# Editing a nanobody against a Xanthomonas CysQ family protein

The target is a 3'(2'),5'-bisphosphate nucleotidase of the CysQ family from Xanthomonas, possibly a single domain of it. The site consists mainly of beta strands rich in hydrophobic side chains, with neighbouring helices and loops.

Target sequence: HAAWEQRQYWTSYWLVDPLDGTREFVKRNGEFSVNIALIHMGAPVLGVVQAPVDGRVWYAARGENAFRRDGDRDEMLHTRTPAATPLRVAASRSHRDARTAAALERMGEIDVVAQGSSLKFCRIAEGDLDVYPRFGPTSEWDTAAGQCVLHAAGGVLLAGASGKPFRYNRRDTLLNGDFIALGDPNLPWRDWLA

The binder is a 120-residue nanobody, and its starting sequence is: QVQLQESGGGLVQAGGSLRLSCAASGSTFGIFAMGWYRQAPGKEREFVAGILTVGIPFYADSVKGRFTISRDNDTVYLQMNSLKPEDTAVYYCAATEFSGGSPYIPPAYWGQGTQVTVSS

The two are predicted to dock like this:
Amino acid sequence: HAAWEQRQYWTSYWLVDPLDGTREFVKRNGEFSVNIALIHMGAPVLGVVQAPVDGRVWYAARGENAFRRDGDRDEMLHTRTPAATPLRVAASRSHRDARTAAALERMGEIDVVAQGSSLKFCRIAEGDLDVYPRFGPTSEWDTAAGQCVLHAAGGVLLAGASGKPFRYNRRDTLLNGDFIALGDPNLPWRDWLA
Amino acid sequence: QVQLQESGGGLVQAGGSLRLSCAASGSTFGIFAMGWYRQAPGKEREFVAGILTVGIPFYADSVKGRFTISRDNDTVYLQMNSLKPEDTAVYYCAATEFSGGSPYIPPAYWGQGTQVTVSS
């Protein structure tokens, strides 16, 4: 992939999780996604997530509404705001690191939902899930499209370290730090990530 | 392996309209987005509008509500209404294809450009 020396000067570019990995993962797991984001000045201005198995597409442009396309029909998306108990949380039911387990315990009454890939952001954008905490690295292309869709639907994706949305192609590394995705931005997420 | 041909530029008074066309030819199977960039003298090339092959249009903030992008097969159109002197630039058609090697993808193909001049 393009070296930091070249890409650090780009003002606009596409950030894409390509289709070839999707073919292999579709044979094993129908929950893979294709992610396409347009990044301008470090922020996603367009996000598209596609579920290749059934052809659903979630998309948004910054400053506009988020939509799901299902066949020939587009449905406007809204997060579940205000959130309600039990919170619906994307996390592993059986294998959790200690930080994830601690965060879940602090959330109070929750339903844990297993979901693969960037589809977690899409389900929060639909109001179907409420929270996705992630500890440990992810790649910038794992989050950019989902961030755009989630923000347009009324939620937020926040870096754990800064409490602000991720910026893209701003560092040599390709990796994001910890984050939390929320349907309801008023949830007390800082207490959970302590 | 993809060639892009723009047309439709010209001189227009502020408040006027122009329609740009971009026809793509060659090996277009890998293209997932086509769109328009512009470059004023002494400035960097900037994104204007694009459309995905799945039919989703998207726009820079400076042109939202004034410009409309559309696609008919391998031809993309940019309808530019309510033109301002700030829109004066060379407009370049661009196409972006999936890359097997990098998730960070700049546009791969560019047209020769068409001049748009908006007089006050």

All structures and binding changes here are a computational model's predictions, not experimental observations. Numbering runs sequentially along each chain rather than following an antibody scheme. Each variant is built on the best design so far, called the reference, and compared with it.

## I to L at position 105

In the binder's CDR3, I105 rests on target V16 and forms a backbone-to-backbone hydrogen bond with target W14. Could you tell me whether the variant with L here is predicted to lose or gain affinity?

Neither, so the reference stays. L105 keeps both interactions, probably because the bond needs only the main chain and leucine offers a similar hydrophobic bulk.

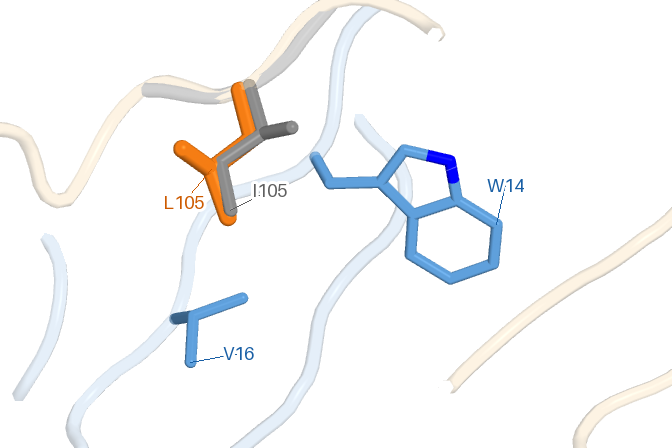
I to L at position 105 beside target W14 and V16, with the old side chain gray, the new one orange and target residues blue. Each close-up shows one of several predicted models, with close polar atoms joined by dashes; the description keeps to bonds found in a majority of the models.

## F to M at position 32, F to L at position 98

Binder F32 in CDR1 lies against target W14, V16 and I36, and F98 in CDR3 shares V16 and I36. Does replacing them with M and L, respectively, compromise predicted binding?

Yes, it does, and both edits are dropped. M32 retains its partners, while L98 loses I36. Two rings may cover this patch better than aliphatic chains, though neither edit can be blamed individually.

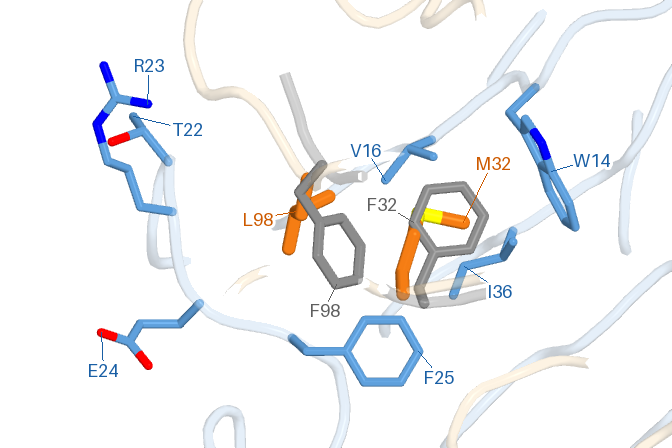
F to M at position 32 and F to L at position 98, with target residues including W14, V16 and I36.

## L to R at position 52

Binder L52 in CDR2 nestles against target W14, L46 and V48. Is predicted binding gained or reduced with R here?

Greatly reduced, and L52 stays. The model finds no reliable binding pose. The likely trouble is a long, charged side chain among hydrophobic neighbours that cannot compensate for its charge.

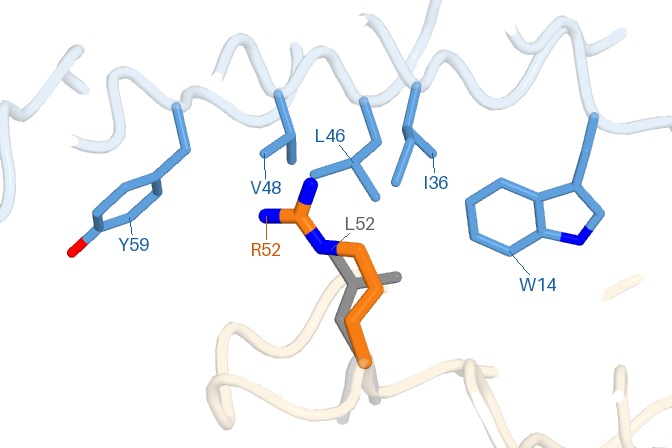
L to R at position 52, laid onto the reference's pose, near target W14, L46 and V48.

## I to V at position 105

Binder I105 contacts target V16 and pairs its backbone with W14. Is the variant with the smaller V predicted to be the better binder?

No, it is predicted to be comparable, and the reference stands. V105 keeps both interactions, although binder L52 slips off target L46. Position 105 seems indifferent among these branched hydrophobic residues.

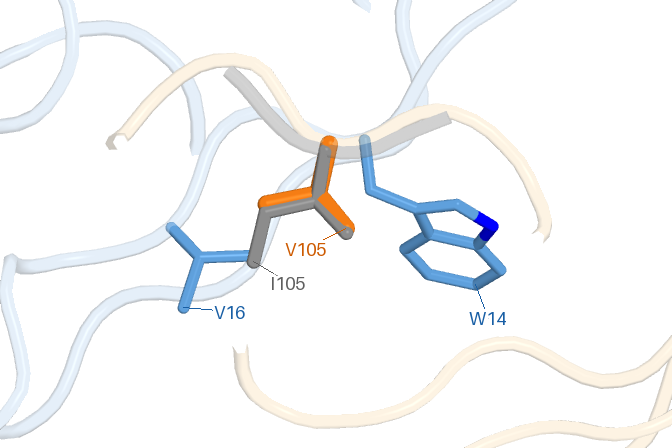
I to V at position 105, with target W14 and V16.

## F to S at position 58, Y to N at position 104

Binder F58 in CDR2 covers target W14, L38 and L46. Y104 in CDR3 lies against target Y13, L15, W141 and L174 and hydrogen bonds to E140. With S at 58 and N at 104, does modelled affinity rise or fall?

It falls sharply, no dependable pose emerges, and neither edit is kept. Small polar residues presumably leave two hydrophobic patches uncovered, but their separate costs are unknown.

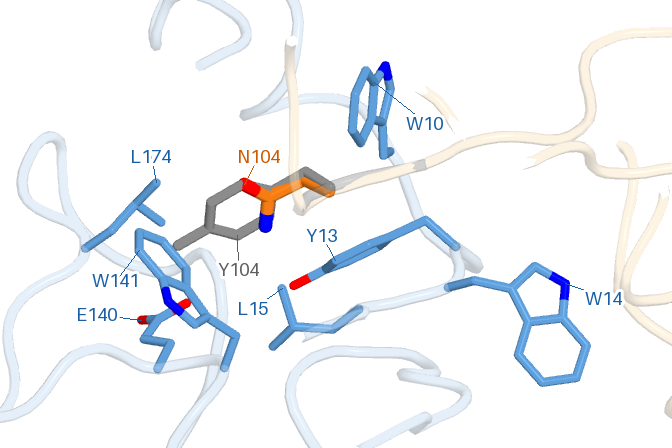
Y to N at position 104, with target residues including Y13, L15, E140, W141 and L174.

## P to S at position 103, Y to L at position 104

Binder P103 touches target W141 and makes a backbone hydrogen bond with V16, while Y104 sits among Y13, L15, W141 and L174 and bonds to E140. Do S at 103 and L at 104 compromise predicted binding?

No, they improve it, and this variant becomes the reference. S103 keeps the backbone bond but leaves W141. L104 gives up E140, retains the other partners and adds target N169. Binder S102 now contacts target D17 and W141, hydrogen bonding to D17, while L52 loses L46.

The loop may settle more favorably while position 104 remains hydrophobic. The credit belongs to the pair.

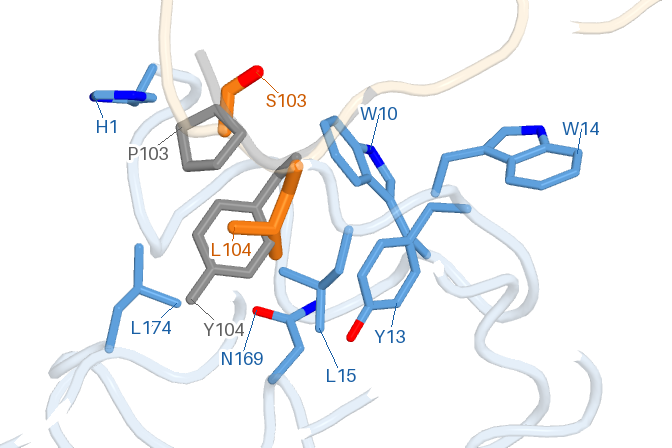
P to S at position 103 and Y to L at position 104, with target residues including Y13, L15, N169 and L174.

## F to Y at position 32

Binder F32 meets target W14, V16 and I36. Is predicted binding gained or reduced when Y adds a hydroxyl to the ring?

Greatly reduced, with no trustworthy pose, so F32 remains. The hydroxyl may lack both room and a hydrogen-bonding partner in this nonpolar spot.

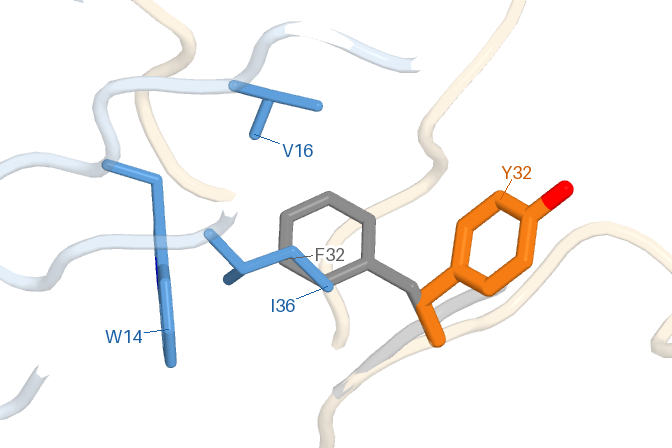
F to Y at position 32, with target W14, V16 and I36.

## F to W at position 32

Is a variant with W in place of binder F32, against the same target W14, V16 and I36, predicted to be the better binder?

No, it is predicted to be far worse and is discarded. Again the model cannot place the binder with confidence. Both larger aromatics fare badly, whereas methionine kept the contacts, which suggests limited space.

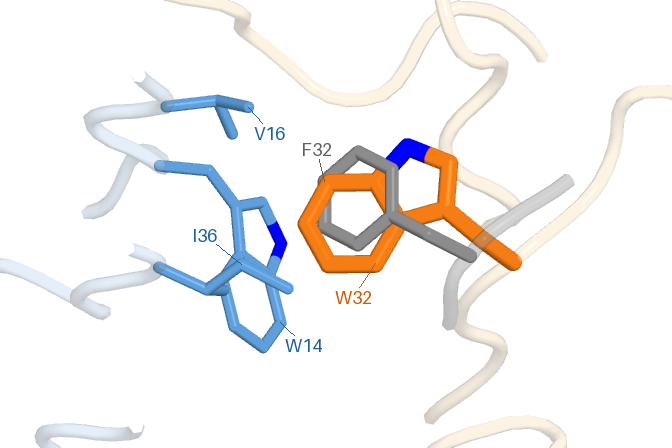
F to W at position 32, with target W14, V16 and I36.

## G to N at position 101, P to G at position 106

In the binder's CDR3, G101 grazes target V16 and P18, and P106 leans on W10. Would you expect N at 101 with G at 106 to lose or gain affinity?

The prediction is neither, so the reference holds. N101 has no lasting target contact, G106 only brushes W10, and binder G55 gains a backbone hydrogen bond to target R69. These positions may contribute little, or the changes may offset each other.

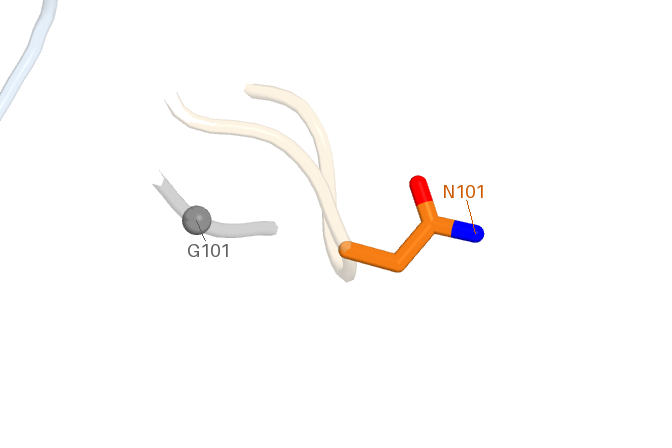
G to N at position 101, with the reference binder laid onto the new pose and no target residue near enough to draw.

## S to L at position 103

Binder S103 forms a backbone hydrogen bond with target V16. Does L here compromise predicted binding?

No, it matches the reference and is not adopted. L103 trades that bond for contact with target W141, while binder S102 loses D17 and L104 loses N169. The added hydrophobic contact plausibly balances those losses.

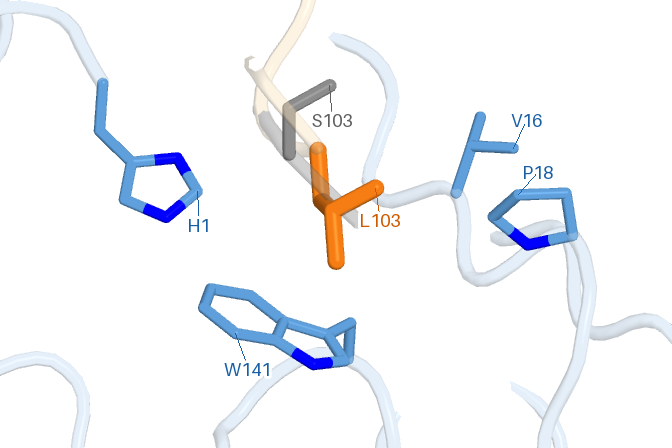
S to L at position 103, with target H1, V16, P18 and W141.

## G to Q at position 55

Binder G55 in CDR2 makes only glancing contact with target R69. Is predicted binding gained or reduced with Q?

Gained, and this variant becomes the reference. Q55 also just skims R69, so the contacts do not explain the gain. Replacing glycine might steady the loop.

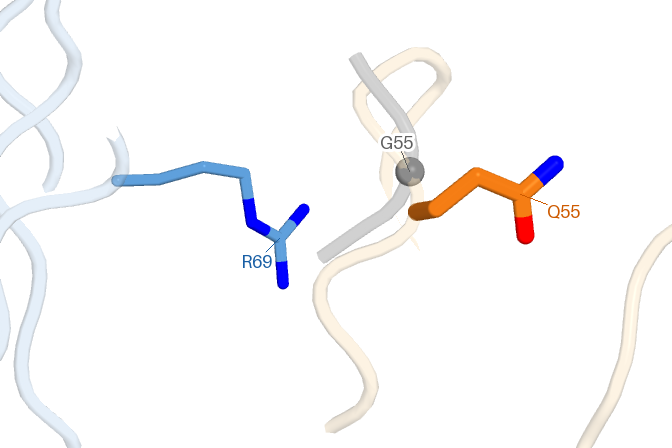
G to Q at position 55, with target R69.

## A to F at position 33

Binder A33 in CDR1 touches target W14. Is the variant with F here predicted to be the better binder?

Yes, and it becomes the reference. F33 also contacts W14, and its ring probably covers more of the tryptophan than a methyl group can.

The binder's CDR2 contacts shift too. V54 gains target V57, the backbone hydrogen bond to target R69 passes from V54 to Q55, I56 exchanges V48 for R69, and F58 leaves W14. This rearrangement may contribute.

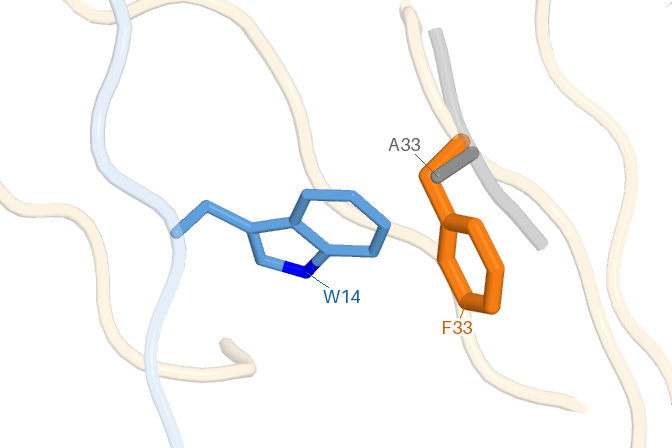
A to F at position 33, with target W14.

## G to I at position 101

Binder G101 sits at the fringe of target V16 and P18. Does the variant with I lose or gain predicted affinity?

Neither, and the reference is retained. I101 only brushes target H1, V16 and P18, so its extra bulk apparently finds little to bury against.

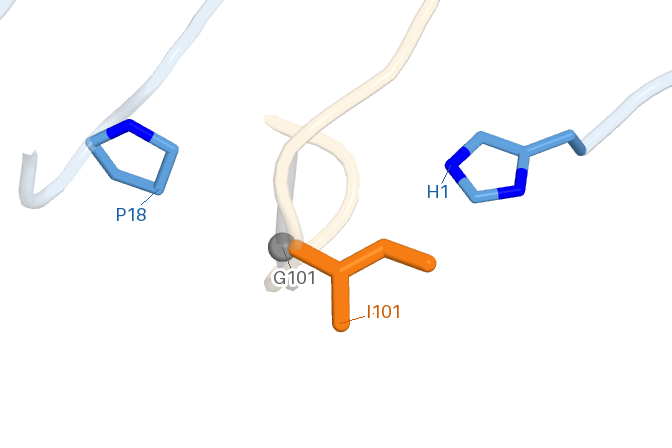
G to I at position 101, with target H1 and P18.

## V to A at position 54, G to I at position 101

Binder V54 in CDR2 rests on target Q50 and V57, while G101 skims V16 and P18. Do A at 54 and I at 101 compromise predicted binding?

No, they match the reference, which stays. A54 loses Q50, keeps V57 and makes a backbone hydrogen bond to R69, perhaps an even trade. I101 again makes only faint contacts.

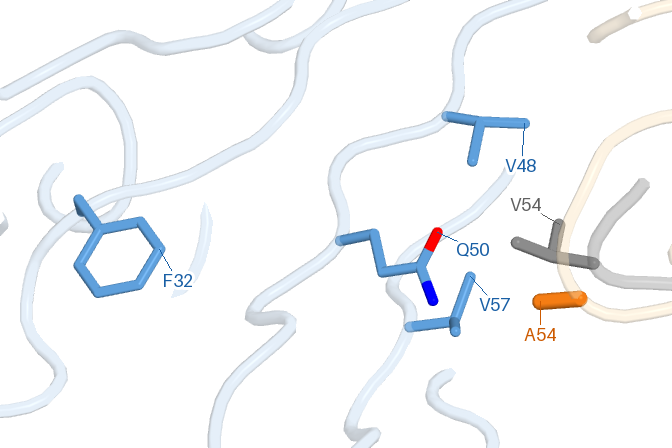
V to A at position 54, with the target's F32, V48, Q50 and V57.

## S to G at position 99

Binder S99 in CDR3 has no persistent contact with the target. Is predicted binding gained or reduced with G?

Neither; it is essentially unchanged, and S99 stays. G99 is likewise out of contact, which may explain the tolerance. Binder T96 gains a hydrogen bond to target W14 without evident benefit.

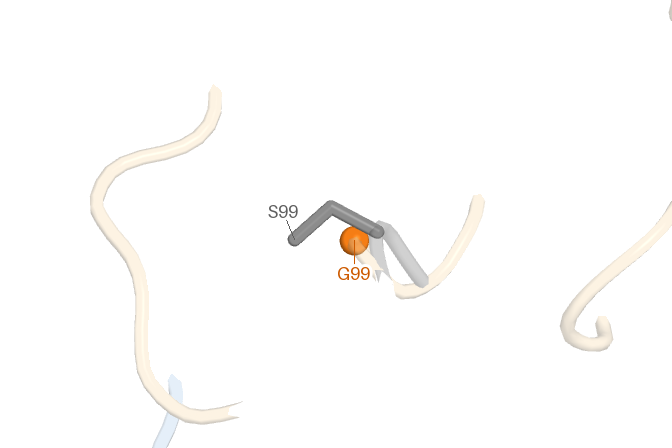
S to G at position 99, with no target residue near enough to draw.

## S to G at position 99, G to I at position 101

Binder S99 stands clear of the target, and G101 grazes V16 and P18. Is the variant combining G at 99 with I at 101 predicted to be the better binder?

No, it is predicted to be worse and is set aside. G99 remains out of contact, and I101 skims target H1 and P18. Binder S102 loses its hydrogen bond to D17 and its contact with W141, while S103 gains W141 and a hydrogen bond to the V16 backbone.

Each edit is tolerated alone. Moving the loop's flexible glycine from 101 to 99 may favor a less suitable shape.

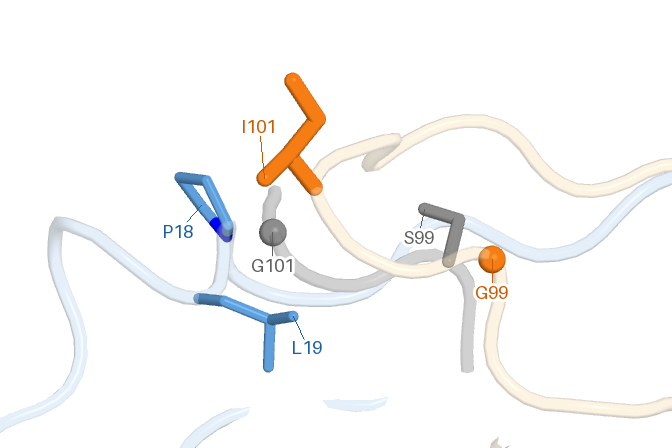
S to G at position 99 and G to I at position 101, with target P18 and L19.

## The resulting design

The best design carries A to F at position 33, G to Q at position 55, P to S at position 103 and Y to L at position 104. It is predicted to bind far better than the start, with moderate confidence in the modelled interface.

Final sequence: QVQLQESGGGLVQAGGSLRLSCAASGSTFGIFFMGWYRQAPGKEREFVAGILTVQIPFYADSVKGRFTISRDNDTVYLQMNSLKPEDTAVYYCAATEFSGGSSLIPPAYWGQGTQVTVSS

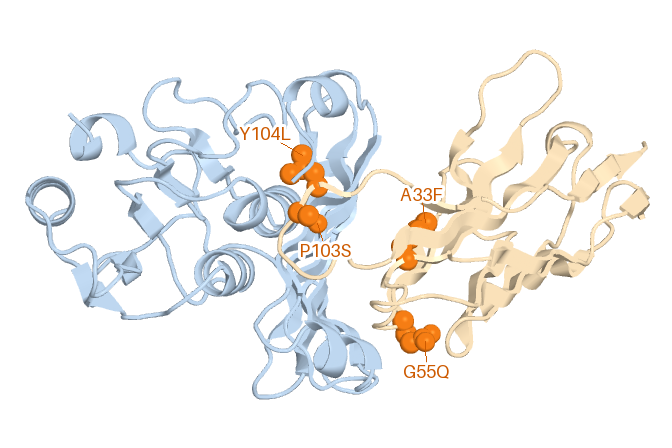
The whole final complex, with the target pale blue, the binder pale orange and side chains that differ from the start as orange spheres.

## What does this target want from a binder?

The predictions favor hydrophobic cover for target W14, V16, I36 and V48. That means phenylalanine at binder positions 32 and 33 and leucine at 52, with F58 and F98 covering target L46 and V16. They also favor Q55, for reasons the contacts leave unclear.

In CDR3, they favor L104 against target Y13, L15, W141 and L174, introduced together with S103 and accompanied by a hydrogen bond from S102 to target D17. Position 105 pairs its backbone with target W14 and accepts I, L or V.

The predictions argue against Y or W at 32, arginine at 52, small polar residues at both 58 and 104, and M32 together with L98. Positions 99 and 101 tolerate the single edits tried, but G99 combined with I101 is best avoided.